Researcher: This site on a bacterial Rieske domain-containing protein poses a mixed chemical problem: greasy helical side chains lie beside loops offering histidine, positive charges and exposed backbone. A 68-residue minibinder has to suit both surfaces.

The target: MGIKSSKRNFFQRILGLPVTSEPKDSNCWSYSGGKLVLDLNKAPELKKPGGAIRLEGKDLPERILVFFGEDKKYHVFRNRCSHVGHRRLDPVPGTNTVQCCSVSKSTYDFSGNKIYGPAPHPVIKYDVTVDGDKLSAKIS

The starting binder: GNIRRRLERMLRMVRRYIRALRRERRDSRNEPNAGSPEMQAYIRELTMMIRGFQMMKMIIQMMLRMLQ

Folding the sequences together gives this model.
Amino acid sequence: MGIKSSKRNFFQRILGLPVTSEPKDSNCWSYSGGKLVLDLNKAPELKKPGGAIRLEGKDLPERILVFFGEDKKYHVFRNRCSHVGHRRLDPVPGTNTVQCCSVSKSTYDFSGNKIYGPAPHPVIKYDVTVDGDKLSAKIS
Amino acid sequence: GNIRRRLERMLRMVRRYIRALRRERRDSRNEPNAGSPEMQAYIRELTMMIRGFQMMKMIIQMMLRMLQ
Repeated sequence: MGIKSSKRNFFQRILGLPVTSEPKDSNCWSYSGGKLVLDLNKAPELKKPGGAIRLEGKDLPERILVFFGEDKKYHVFRNRCSHVGHRRLDPVPGTNTVQCCSVSKSTYDFSGNKIYGPAPHPVIKYDVTVDGDKLSAKIS
Repeated sequence: GNIRRRLERMLRMVRRYIRALRRERRDSRNEPNAGSPEMQAYIRELTMMIRGFQMMKMIIQMMLRMLQ
């Protein structure tokens, strides 16, 4: 009954490498005025539960994880585990959790609260608005 | 193929793993919650992994000496 893990080999966890990739179409998202906007038609990675992309650059103040959960909702997290080293997070397919990509496997529910592992604090989650094919979130 | 070259590659990766695990353990020991049961269990797990890779490193080094 251990914690369910993302599909990731042991050696990749030692090196702290996430499963989640940046989007193939970098034009699927933009950031300005503290607001992230994403065109879901340009992000097919998010069509299936467990699908995810990580967003970095374009003057974003934080690394961002965007995923479509098993709960059939879109989630936007600050892509930063609270354990020292602050590795990236991956959603765990078949569960309602996100998990640090390190050997620690610090695991959080979709509210960002820690449910397993040594991480000391919750992770930051941003409120998501979906209007048709447009996803937005205020990052500040 | 070249057994020596494969062993040298394995040795480089094992050294990289040991460095990454030692860094993680040092950082975990310096966390404000380092005394928590969860963190102490994690630090023990890291220690066992480091010992395992150190043993693997010694075996690879001995095999390389035997190929001289």

Modeller: Binder Y17, L21, M49 and F53 meet the target's helical patch of F10, F11, I14 and L15. Binder E24, N33 and Y42 are among those facing its loops. All structures and binding changes here are predictions, not measurements.

Researcher: What do Y42H and F53L, both in the second helix, do?

Modeller: They bring a predicted gain. Histidine keeps tyrosine's contacts with target V103, S104 and P118, but hydrogen-bonds to target H83 instead of the S104 backbone. Leucine only grazes the helical patch that phenylalanine covered. Binder L21 and E38 gain contacts, while S28 and E31 lose hydrogen bonds. The smaller side chains may let the binder settle differently, though neither replacement can be credited alone. This mutant becomes the working design.

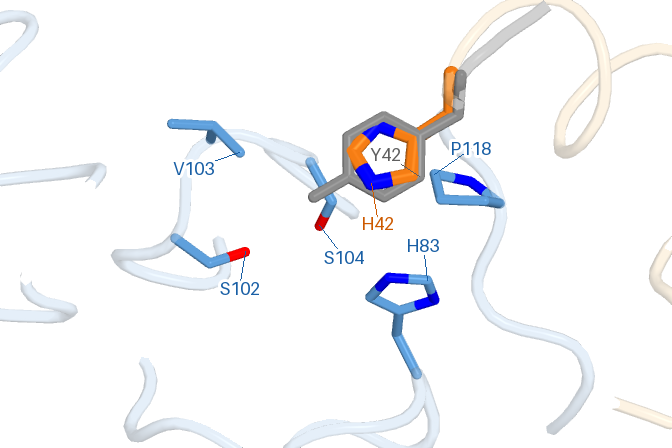
Y42H beside target H83, V103, S104 and P118, with the old side chain gray, the new one orange and target residues blue. Throughout, dashed lines are the polar contacts of just the one model drawn; the discussion ignores those that don't recur across predictions.

Researcher: And R5E with E38D?

Modeller: Computed binding stays about level, so neither is kept. Binder position 5 has no lasting target contact either way. Aspartate 38 still touches target G117 and adds a salt bridge to K114, perhaps offset by binder R16 leaving target L15.

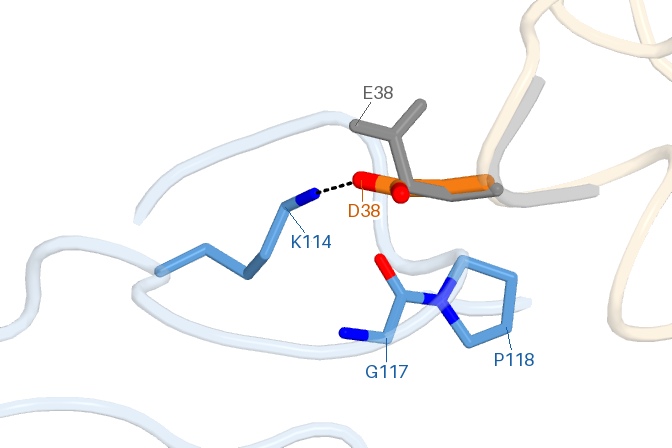
E38D near target K114, G117 and P118.

Researcher: How about D27V and L53V?

Modeller: That is a predicted loss. Valine 27 retains the contact with target V84, and valine 53 rests against target F10. However, binder H42 loses its bond to target H83, and binder R16 and L21 lose contacts, suggesting a poorer overall fit.

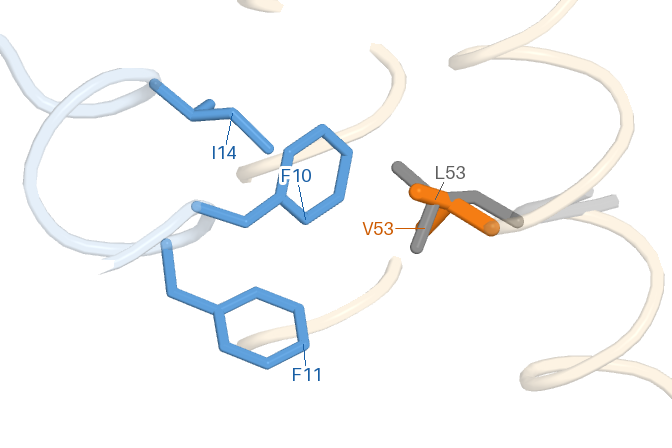
L53V facing target F10, F11 and I14.

Researcher: What happens with two serines, E38S and L53S?

Modeller: Computed binding goes down sharply, and no reliable bound arrangement emerges. Binder E38 lay against target G117, while L53 skimmed the helical patch. A small polar serine may leave hydrophobic space unfilled at 53, but there are no new contacts to check that against.

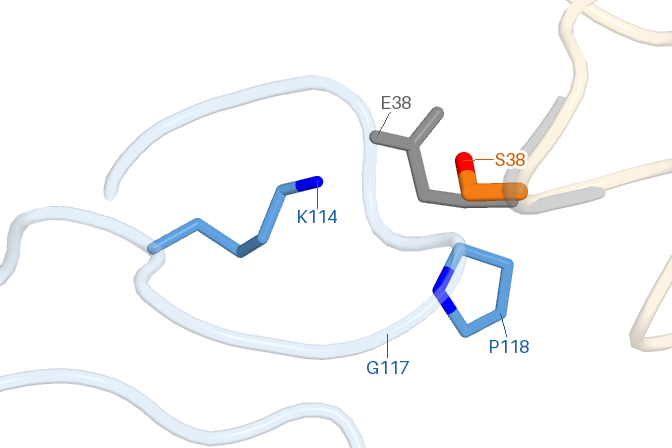
E38S overlaid on the working design's pose, near target K114, G117 and P118.

Researcher: Take Y17E together with M49W.

Modeller: The pair is predicted to be very harmful, leaving the binder's placement uncertain. Y17, in the first helix, covered target F11, I14 and L15, and M49 touched target F10 and V103. Burying glutamate's charge among hydrocarbons is probably costly, and tryptophan's bulk could add strain.

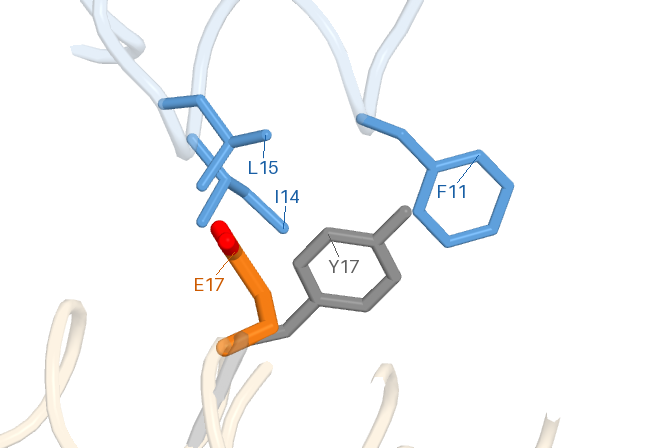
Y17E superimposed on the working design's pose, beside target F11, I14 and L15.

Researcher: What about E24R and E31F?

Modeller: Computed binding goes down. Binder E24 hydrogen-bonded to target H83. Arginine bonds to the target's V84 backbone instead and approaches its R87, where repulsion is plausible. Phenylalanine, in the binder's loop, extends contact from target V84 to H83 and P120, without rescuing the mutant.

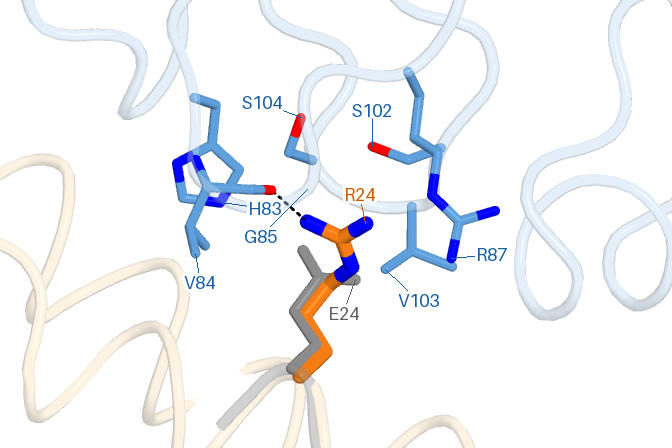
E24R among target H83, V84 and R87.

Researcher: Where do L21F and E38S lead?

Modeller: To a large predicted loss, with no dependable model of the complex. Binder L21 touched both target I14 and V103, where the helical patch meets the loops. A rigid ring may not fit there, though serine could also weaken the contact with target G117.

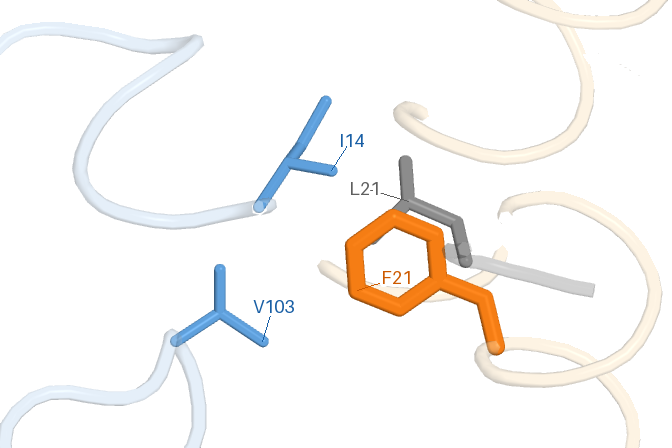
L21F with target I14 and V103.

Researcher: And S28A plus E31M?

Modeller: These replacements are predicted to be harmful. Serine 28 only brushed target H83 and V84, and alanine brushes V84 alone. Methionine 31 keeps target V84 and adds P120. Those contacts do not explain the decline.

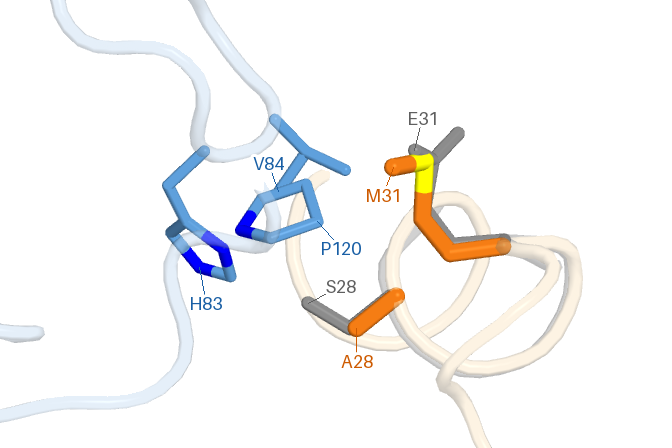
E31M and S28A near target H83, V84 and P120.

Researcher: How does D27M with E31W fare?

Modeller: Computed binding is essentially unchanged, and the working design stands. Methionine touches target V84, as aspartate did. Tryptophan spreads beyond target V84 to H83, H86 and P120 and hydrogen-bonds to the S82 backbone, while binder E38 leaves target G117. Covering more of these loops does not guarantee a predicted gain.

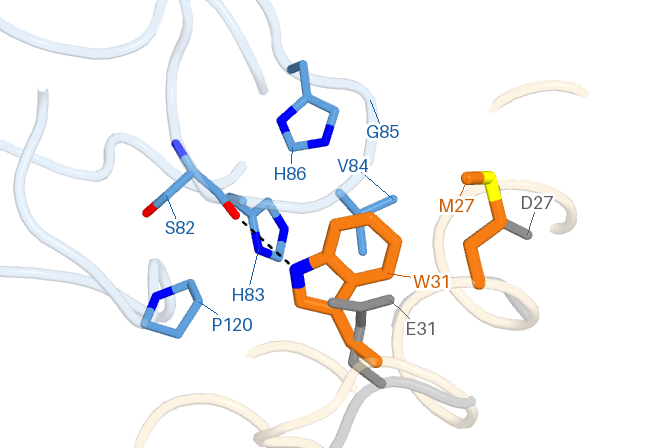
E31W and D27M beside target S82, H83, V84, H86 and P120.

Researcher: What follows from L21R and L46F?

Modeller: A large predicted loss, with the binder's position unresolved. Arginine puts a charge where leucine met target I14 and V103, probably a poor match for that nonpolar surface. Binder L46 only just reached target V103, and phenylalanine might crowd the same area.

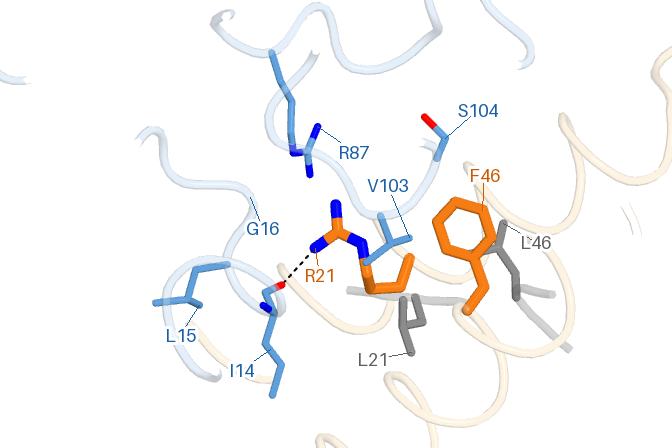
L21R and L46F near target I14, R87 and V103.

Researcher: Consider E31I with E38S.

Modeller: Computed binding goes down. Isoleucine preserves the contact with target V84, but serine only skims target G117, where glutamate sat closely. Binder N33 also loses its hydrogen bond to the target's P118 backbone, so this edge of the interface may loosen.

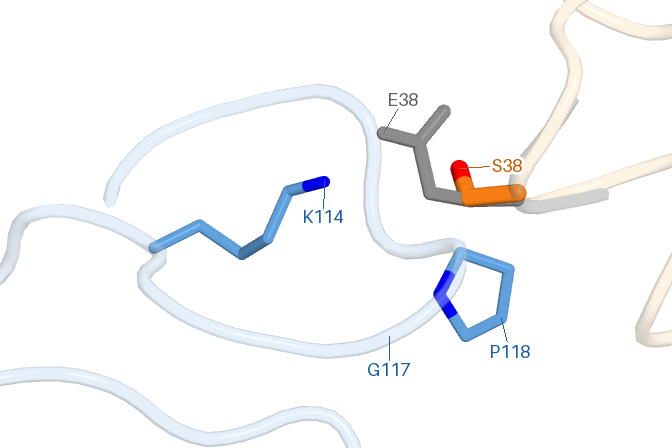
E38S alongside target K114, G117 and P118.

Researcher: What do Y17A and D27H do?

Modeller: They are predicted to be very harmful. Alanine still meets target F11 and I14 but misses L15, while histidine 27 keeps target V84. Binder H42 loses its bond to target H83, and binder N33 leaves target P120. Removing the broad aromatic ring is a likely cause, despite new contacts from binder M13 and M49 to the helical patch.

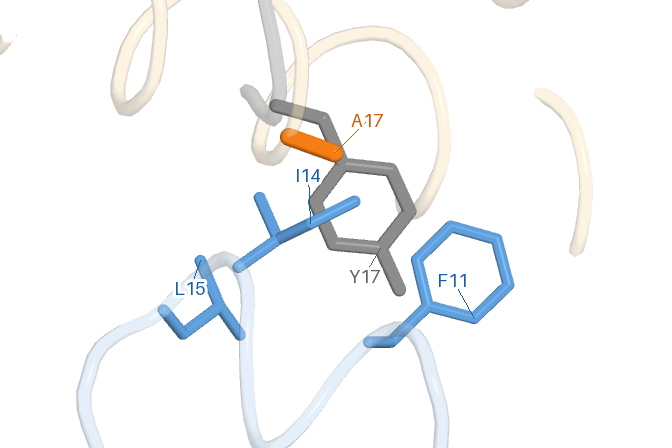
Y17A facing target F11, I14 and L15.

Researcher: And Y17L paired with M49W?

Modeller: This gives a predicted loss. Leucine reaches target F11 and I14 but not L15, and tryptophan keeps target F10 but not V103. Binder H42 again loses its hydrogen bond. The drop is milder than with Y17E and the same M49W, which suggests that position 17 tolerates a hydrocarbon better than a negative charge.

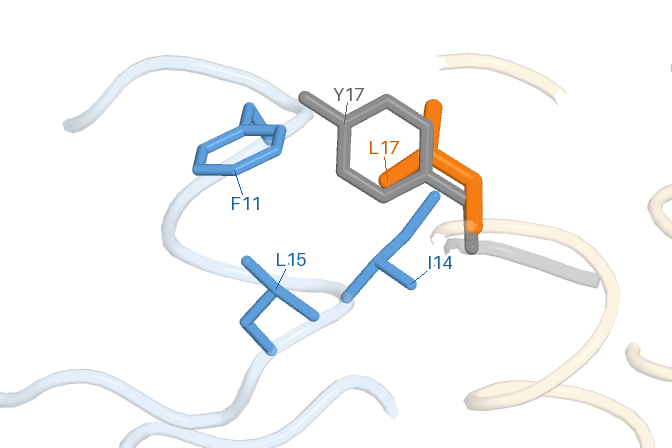
Y17L next to target F11, I14 and L15.

Researcher: How about E31A and P32E, in the binder's loop?

Modeller: Computed binding goes up, and this mutant becomes the working design. Alanine scarcely reaches target V84, which glutamate lay against, and position 32 has no lasting target contact before or after. The contacts offer no explanation. Replacing proline might relax the loop, but the two effects cannot be separated.

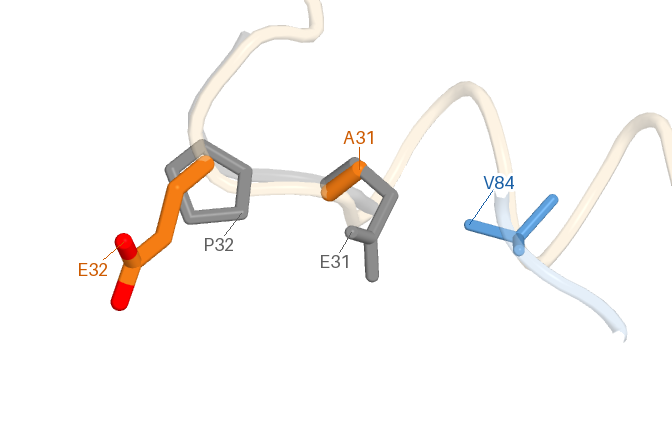
E31A and P32E with target V84.

Researcher: What does R5E with R15K change?

Modeller: The pair is predicted to be harmless but no help, and is not carried forward. Neither first-helix position holds a target contact, with the old or new side chain. A salt bridge appears between binder E38 and target K114, without evident benefit.

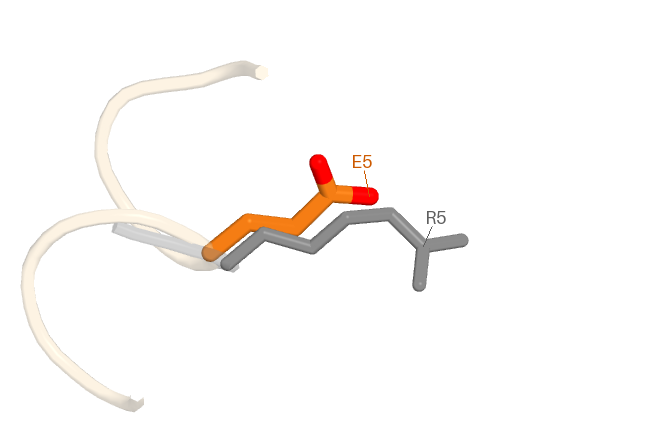
R5E, with no target residue close enough to draw.

Researcher: And E24H with E38Y?

Modeller: The result is a predicted loss. Histidine preserves the hydrogen bond to target H83, and tyrosine adds target Y116 to the G117 contact. Binder L21, however, parts from target V103. That separation may matter, as may removing negative charges near target R87 and K114.

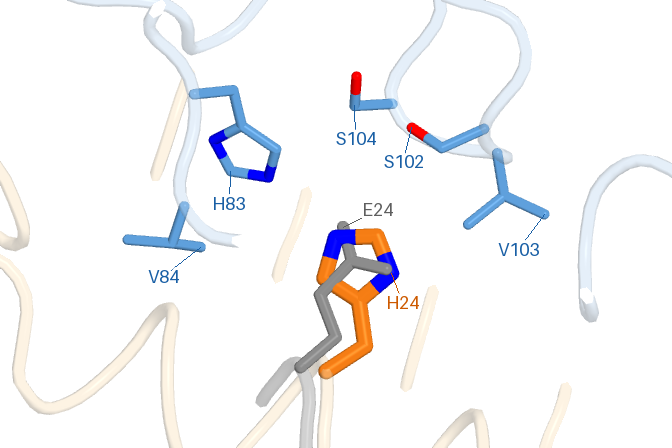
E24H near target H83, V84 and V103.

Researcher: Which design comes out best overall?

Modeller: The one carrying Y42H, F53L, E31A and P32E, a large predicted gain over the start, with a confidently modelled interface.

Its sequence: GNIRRRLERMLRMVRRYIRALRRERRDSRNAENAGSPEMQAHIRELTMMIRGLQMMKMIIQMMLRMLQ

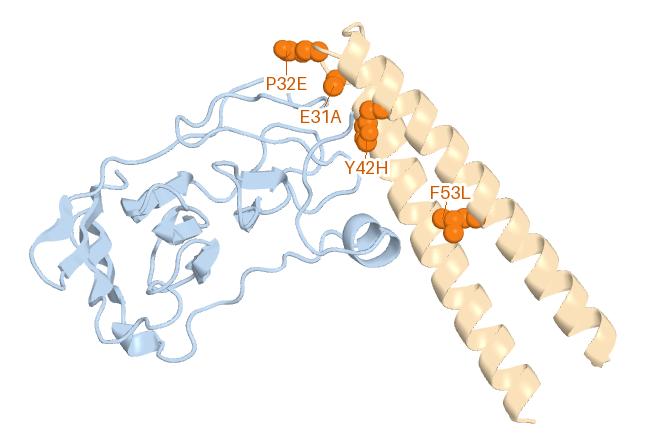
The whole final complex, with the target pale blue, the binder pale orange and side chains that differ from the start as orange spheres.

Researcher: So what does this target want from a binder?

Modeller: The predictions favor nonpolar cover for the helical patch: aromatic Y17 over target F11, I14 and L15, medium-sized L21 between target I14 and V103, and flexible M49 against target F10 and V103. At the loops, they favor hydrogen bonds from binder E24 and H42 to target H83, and from binder N33 to the target's P118 backbone. Binder M39 and an acidic residue at 38 support that region. Alanine and glutamate together suit binder positions 31 and 32.

Because the replacements come in pairs, individual blame is tentative. Still, the predictions argue against charge or a smaller side chain at binder position 17, charge or a ring at 21, arginine at 24, and serine at 38 or 53. No mutant with a large hydrophobic side chain at 31 shows a predicted gain, even when it touches more of the target.